The target is the thioredoxin domain of peroxiredoxin 1 from the parasitic worm Brugia malayi, an enzyme that reduces peroxides.

Target sequence: LGPKNKAPDFSGTAVVNGDFKTISMKDYKGKWLILFFYPLDFTFVCPTEITAFSDRCAEFQKLNTELIACSCDSHFSHLAWIQTPRSEVGGLGDMKIPVLADFNKDIANAFGVLDHETGISYRGLFLIDPSGEIRHSLVNDLSVGRSVDEAFRTLKAFQF

Starting binder, a 90-residue minibinder: VSYRAFARNLQIRLRAMQLAHEHGEPELEDHNFDSALRQMKEVSRDNPQMRRATEQIERAYRENLGNRRRFLEEMQRIIDDFIRRYVLNQ

Backbone model:
Amino acid sequence: LGPKNKAPDFSGTAVVNGDFKTISMKDYKGKWLILFFYPLDFTFVCPTEITAFSDRCAEFQKLNTELIACSCDSHFSHLAWIQTPRSEVGGLGDMKIPVLADFNKDIANAFGVLDHETGISYRGLFLIDPSGEIRHSLVNDLSVGRSVDEAFRTLKAFQF
Amino acid sequence: VSYRAFARNLQIRLRAMQLAHEHGEPELEDHNFDSALRQMKEVSRDNPQMRRATEQIERAYRENLGNRRRFLEEMQRIIDDFIRRYVLNQ
């Protein structure tokens, strides 16, 4: 996604506290939003990056900032993964942030993180201010994880 | 990929399909099943036990296209047998 000021609008089904709920960009007016994309549910490795964001969401909420995790898997895939305890290999466990399902791939495509050959998203993170403007974006190849500390530091820098 | 990780992946996929079936939207997971099978075939290439389990699941899927409940029951049985033979014996 180029240096565009406005975030693409979105709406979709997310898993929120174990339930399916529709969430959209307008639910976050007046708040900062970190929307991050990950490639696939239930891989063969531990999802430590995703769980780290969830575990530390309260730190962001103190700064008027919400977090959303997103992939192109279905909301049933998300729920099944969430229902698998974190202590089990490959499980995700309870999530304190919404896990958004971009099954039709429209959201990943609009944010410029869709791999059109595979139909999965790249790792991407977008910092969106209360007016809906993208203030920072990071798109990594699949070999580099994202740091909660870096995201938090970046948020504070843009709020200053 | 360990036997435990392989079995867990199958269990989570089965659970997702069960949830979609229970909610009257089984097609949301059917669309991904061919992709899931391709991943499993790749992961299991060098392990005969994993390859056989994958082939059993694929056959159950193709033989039960008109009976989602029966496919899900067969997939569960295949996974449970794999766990008993190769995961719990470690």

The site is largely hydrophobic. It centres on a target helix bearing F76, L79, A80 and Q83, with F20 on a nearby strand and F42, F44, S74, E88 and F103 on surrounding loops. The binder covers it with its first two helices. All structures and binding outcomes here are computed, and none has been measured. Each design makes one or more replacements in the running best, which at first is the starting binder.

## Design 1: A5S

Binder A5, in helix 1, only grazes target F44 and V89. Benchmarked against the running best, the A5S variant ranks lower for predicted binding and is dropped. The serine rests against V89 but no longer reaches F44. A hydroxyl probably gains little between these nonpolar side chains.

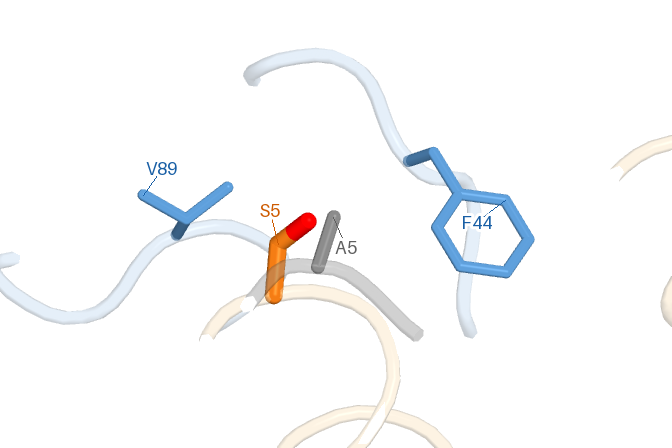
A5S beside target F44 and V89, with the old side chain gray, the new one orange and target residues blue. Dashes in these pictures mark polar contacts in a single prediction; a bond that most other predictions lack is treated as absent in the text.

## Design 2: L19I, H23M

In helix 1, binder L19 lies against target F76, L79 and A80, and H23 against F20 and F76. Owing to this pair of replacements, the modelled complex weakens sharply, and neither is kept. No reliable binding arrangement emerges. Isoleucine's branch near the backbone or the loss of the histidine ring could spoil the fit around F76.

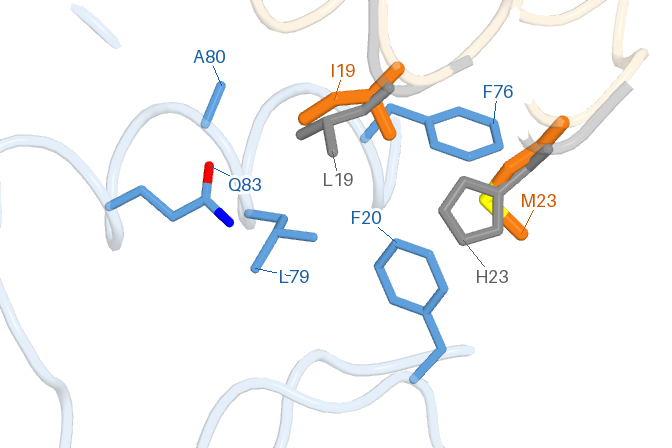
L19I and H23M with target F20, F76, L79 and A80.

## Design 3: V1L, R4K, L19F

Binder V1 touches target F44, R4 has no consistent partner, and L19 sits on the target helix. The triple variant looks like a far worse binder than the running best in the prediction, and is discarded. Its position on the target is uncertain. Extra bulk at 19 is a suspect, but the other replacements may contribute.

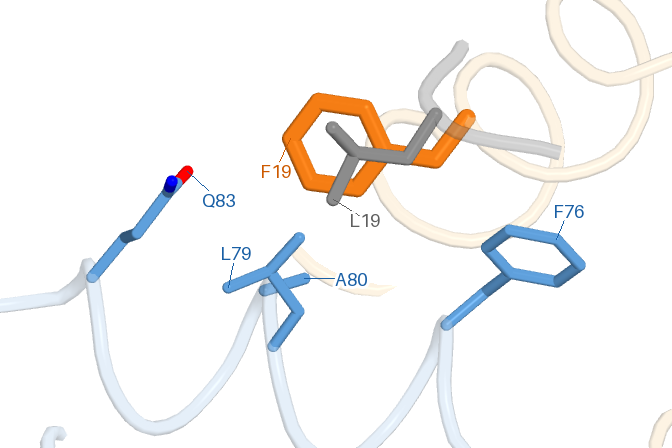
L19F with target F76, L79, A80 and Q83.

## Design 4: L19Y, A20L, L28I

Binder L19, A20 and L28 all touch target F76, and L28, from helix 2, also meets F103. Against the running best, this variant ranks far lower for predicted binding and is set aside. It cannot be placed with confidence. Enlarging two neighbours of F76 while reshaping another plausibly crowds the ring.

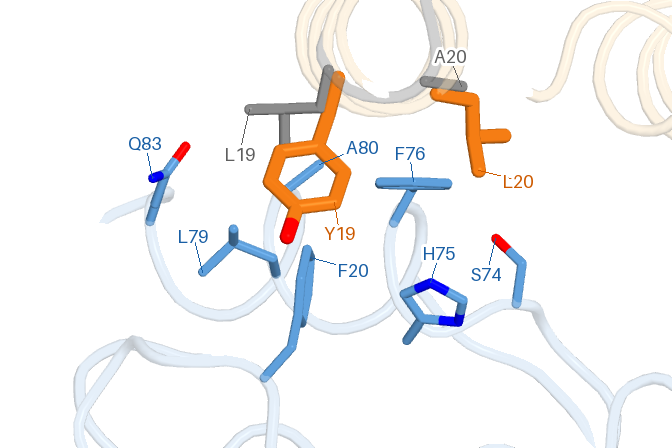
L19Y and A20L, overlaid on the earlier design's pose, near target F20, F76, L79 and A80.

## Design 5: I12M, R13Y, A16F

Binder I12 contacts target F42, A80 and T84, R13 leans on F42, and A16 skims F76, S77 and A80. Owing to the combined replacements, the computed complex becomes much weaker, so none is retained. There is no dependable pose to inspect. A phenyl ring may be too large for the space at 16, although that change is not isolated.

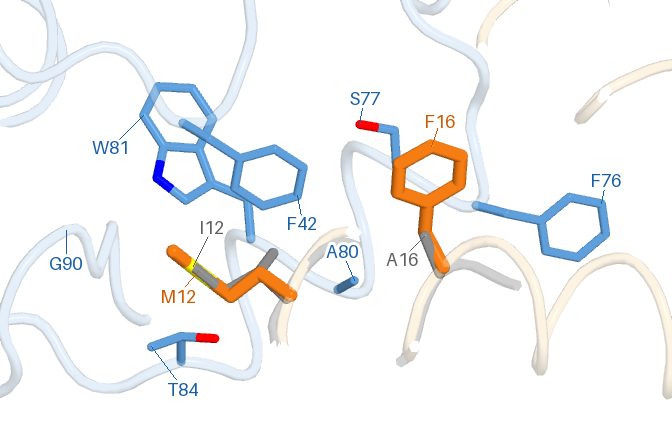
I12M and A16F among target F42, F76, S77, A80 and T84.

## Design 6: L19Y, N32F

Binder L19 covers target F76, L79 and A80, while N32 in helix 2 just brushes F103. The variant is predicted to be a much poorer binder than the running best, and is rejected. Its docking is again unresolved. Both designs with tyrosine at 19 fare badly, suggesting limited room there, though each has other changes.

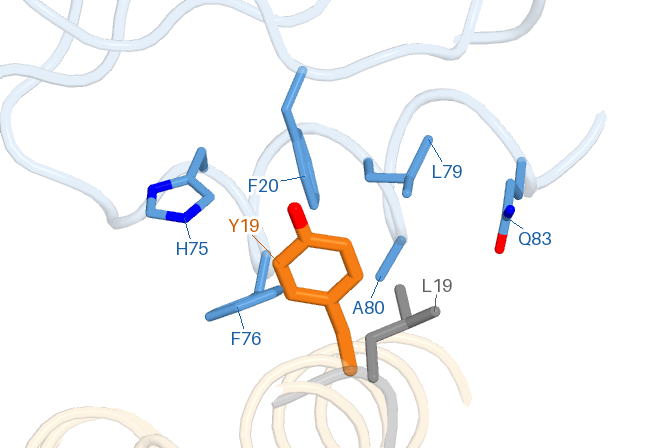
L19Y, overlaid on the earlier design's pose, with target F76, L79, A80 and Q83.

## Design 7: H31Y

Binder H31, in helix 2, rests on target F103. Benchmarked against the running best, the H31Y variant ranks higher for predicted binding and takes its place. The tyrosine makes no persistent target contact in this model, so the contacts do not explain the gain.

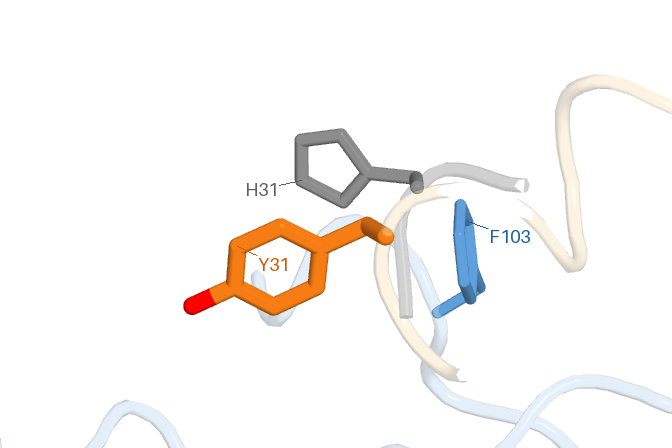
H31Y beside target F103.

## Design 8: L19F

Binder L19, on target F76, L79 and A80, is now replaced alone. Owing to L19F, the modelled complex weakens, and leucine stays. The ring keeps those partners and adds Q83, but binder R15 loses its hydrogen bond to Q83 and H23 loses touch with target F20. A larger side chain apparently gains contact at its neighbours' expense.

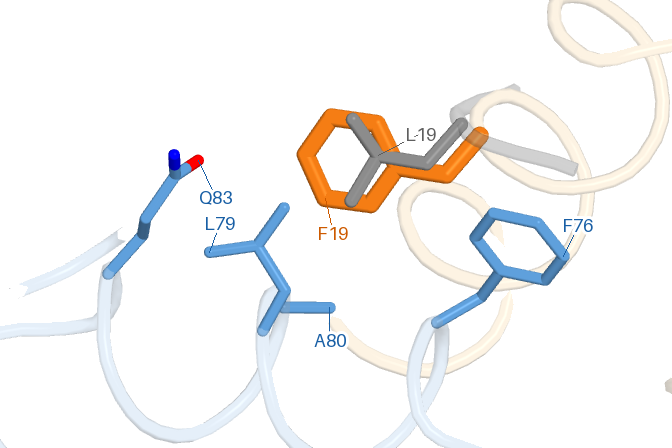
L19F against target F76, L79, A80 and Q83.

## Design 9: A7G, S35R

Neither binder A7 in helix 1 nor S35 in helix 2 has a lasting target contact. The variant looks like a better binder in the prediction, and becomes the running best with both replacements.

G7 remains without a partner. R35 reaches target L40 and I120 and hydrogen bonds to the backbone of T118. Arginine offers a long nonpolar stem and a hydrogen-bonding tip, making it the likelier contributor, though it is not tested alone.

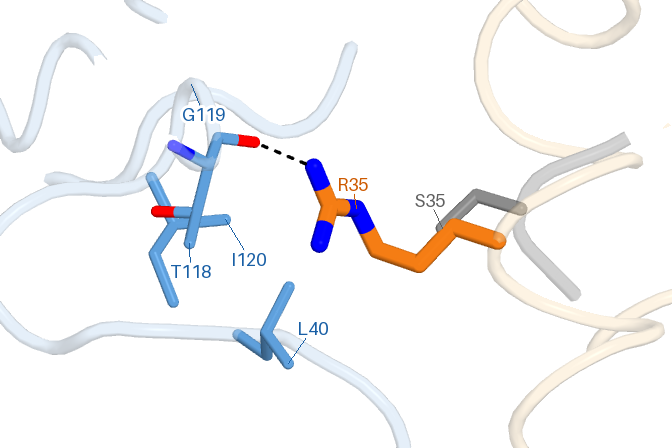
S35R with target L40, T118, G119 and I120.

## Design 10: R13M, M17A, N32D

Binder R13 lies on target F42, M17 has no regular partner, and N32 lightly touches D73 and F103. Compared with the running best, this variant ranks lower for predicted binding and is not kept. The binder adopts a different pose, in which none of the new residues holds a steady contact. The contacts do not reveal which replacement causes the shift.

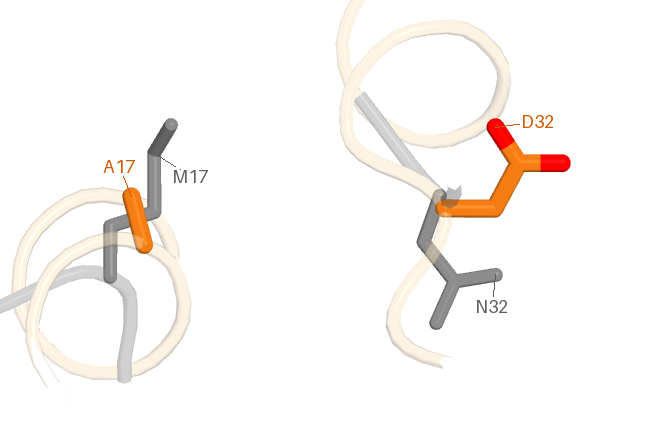
N32D and M17A, with the old binder overlaid on the new pose and no target residue near enough to draw.

## Design 11: N9L, R35K

Binder N9 hydrogen bonds to the backbone of target F42 and touches F44, while R35 engages L40, I120 and the T118 backbone. Owing to these replacements together, the predicted complex weakens greatly, and both are dropped.

L9 meets F42 and F44, and binder A5 settles against F44, but leucine's side chain cannot hydrogen bond. K35 only skims G119 and I120. The lost backbone hydrogen bonds probably outweigh the added nonpolar contact.

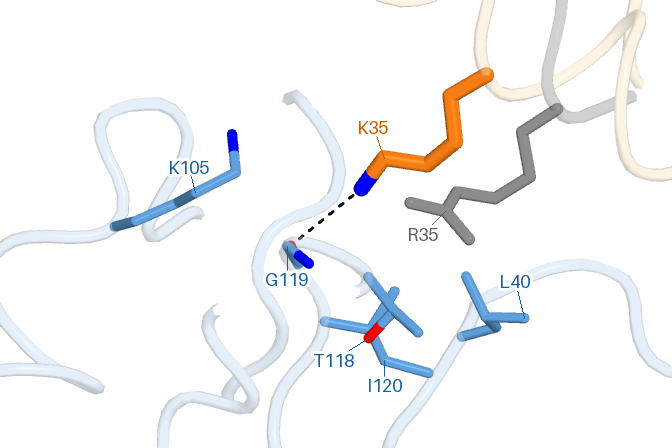
R35K near target L40, T118, G119 and I120.

## Design 12: N32D, D34H

Binder N32 grazes target D73 and F103, and D34 has no stable contact. The modelled variant looks like a worse binder than the running best, which stands. D32 hydrogen bonds to target S74, binder Q39 picks up F44, and H34 finds no partner. However, D32 sits near the negative charge of D73, and repulsion in this setting may outweigh the gains.

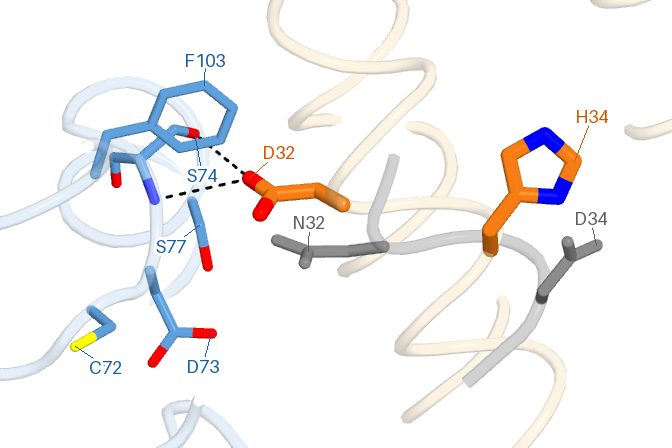
N32D and D34H near target D73, S74 and F103.

## Design 13: R13L, N32A

Binder R13 rests on target F42, and N32 sits at the edge of D73 and F103. Benchmarked against the running best, the variant ranks about equally for predicted binding and is not adopted.

L13 keeps the F42 contact, while A32 has no steady one. Binder N9 gains packing on F42, and Y31 loses the contact with target K105 that it has in the running best. Neither original side chain seems essential.

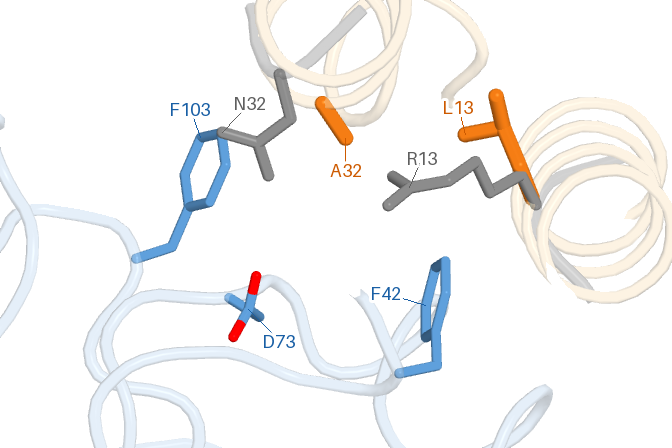
R13L and N32A with target F42, D73 and F103.

## Design 14: E25D

Binder E25, in the loop between helices 1 and 2, lies against target F76. Owing to E25D, the computed complex weakens, so glutamate remains.

D25 still touches F76. Binder N32 replaces E29 as the hydrogen-bond partner of target S74, and Y31 trades packing on K105 for a hydrogen bond. The shorter side chain may bring its charge too near the F76 ring, or unsettle helix 2.

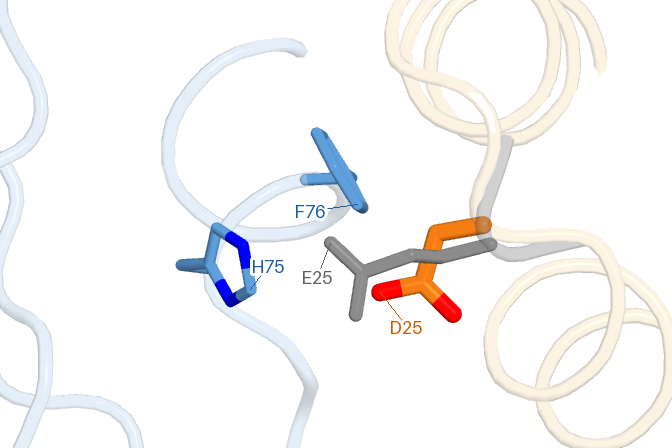
E25D beside target H75 and F76.

## Design 15: R13M

Binder R13, which contacts target F42, is replaced alone. In the prediction, the R13M variant looks like neither a better nor a worse binder, and the running best is unchanged. Methionine also lies on F42, although binder Y31 loses its packing on K105. F42 appears to need a nonpolar stretch of side chain here, with the charge optional.

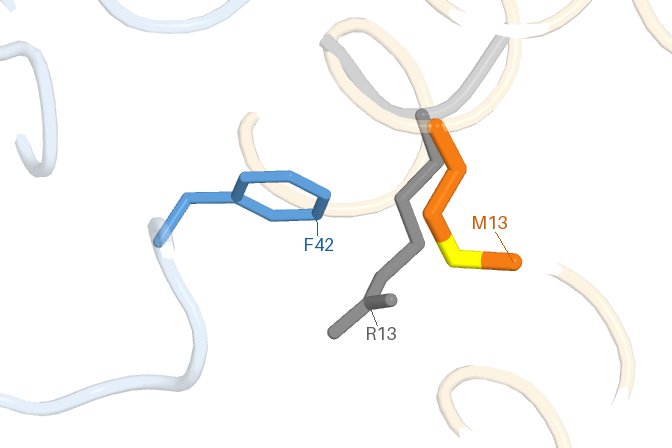
R13M against target F42.

## Design 16: N32D, E42Q

Binder N32 lightly contacts target D73 and F103, and binder E42 has no consistent partner. Set against the running best, this variant ranks lower for predicted binding and is discarded. D32 packs against F103 but again lies close to D73, Q42 stays uninvolved, and binder Y31 comes off K105. As in design 12, repulsion between the aspartates is a plausible cost.

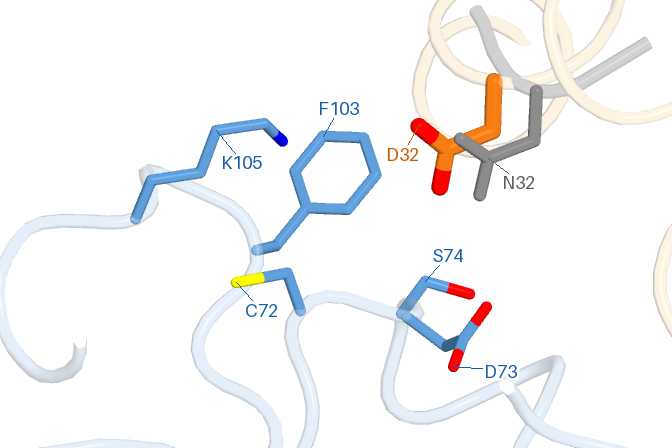
N32D with target D73, S74, F103 and K105.

## Design 17: R13M, E29F, N32D

Binder R13 touches target F42, E29 hydrogen bonds to S74, and N32 brushes D73 and F103. Owing to these replacements in combination, the modelled complex strengthens greatly, and all three enter the running best.

M13 stays on F42, F29 has no lasting target contact, and D32 takes over the bond to S74 without the close approach to D73. Binder A16 now meets S77, and Y31 gives up packing on K105 while hydrogen bonding to the backbones of C72 and F103.

R13M alone is neutral, and every earlier design with N32D loses ground. Removing the nearby negative charge of E29 may let D32 fit and helix 2 settle more closely. E29F is never tested alone, so the credit belongs to the combination.

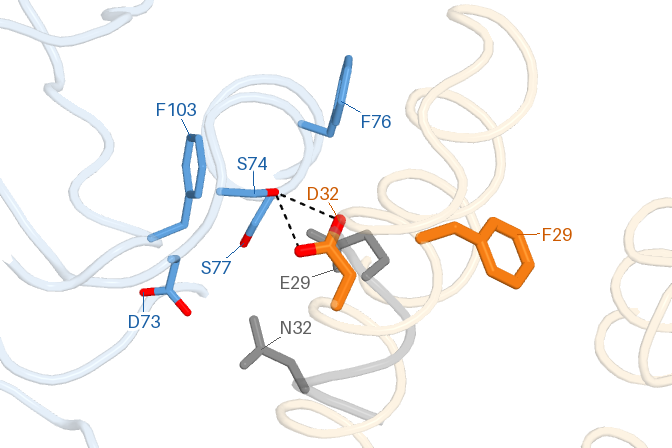
N32D and E29F near target D73, S74, F76 and F103.

## Design 18: V1E, F6Y, L28M

Binder V1 and F6 both rest on target F44, and L28 bridges F76 and F103. The variant looks about as good a binder as the running best in the prediction, and is not carried forward.

M28 adds S74 and H75 to the leucine's partners, and binder E27, R35 and A36 gain contact with F103, L40 and F42, respectively. However, E1 leaves F44, Y6 only grazes it, and N9 and Y31 lose their hydrogen bonds to the target backbone. Gains and losses seem to cancel.

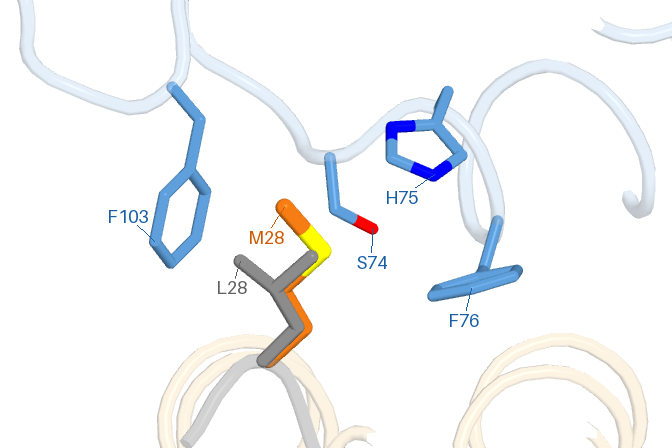
L28M with target S74, H75, F76 and F103.

## What the target wants

The overall best is design 17, which carries A7G, R13M, E29F, H31Y, N32D and S35R. It has a confidently modelled interface and is predicted to bind far better than the starting binder.

Its sequence: VSYRAFGRNLQIMLRAMQLAHEHGEPELFDYDFDRALRQMKEVSRDNPQMRRATEQIERAYRENLGNRRRFLEEMQRIIDDFIRRYVLNQ

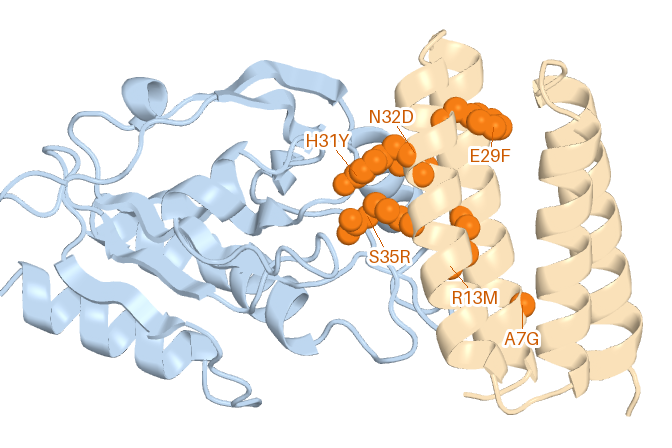
The whole final complex, with the target pale blue, the binder pale orange and side chains that differ from the start as orange spheres.

The predictions favor a close, largely nonpolar fit around the target helix. Binder L19, A20, H23, E25 and L28 surround target F76, with small A16 against S77 and I12 between F42 and the helix. Leucine is preferred to phenylalanine at 19, and glutamate to aspartate at 25. Position 13 accepts arginine, methionine or leucine against F42, while binder V1, F6, Q39 and V43 cover F44.

Around this core, the models favor polar groups that reach specific partners. Binder R8 forms a salt bridge with target E88, R15 hydrogen bonds to Q83, and N9 to the F42 backbone. In helix 2, Y31 bonds to K105 and the backbones of C72 and F103, and D32 to S74. In this complex, R35 pairs with target D73 and bonds to the G119 backbone, despite lying near the positive K105.

The predictions argue against serine at binder position 5, added bulk around the target helix, and trading backbone hydrogen bonds for nonpolar contact. They also disfavor aspartate at 32 while glutamate remains at 29, so those positions are best designed together.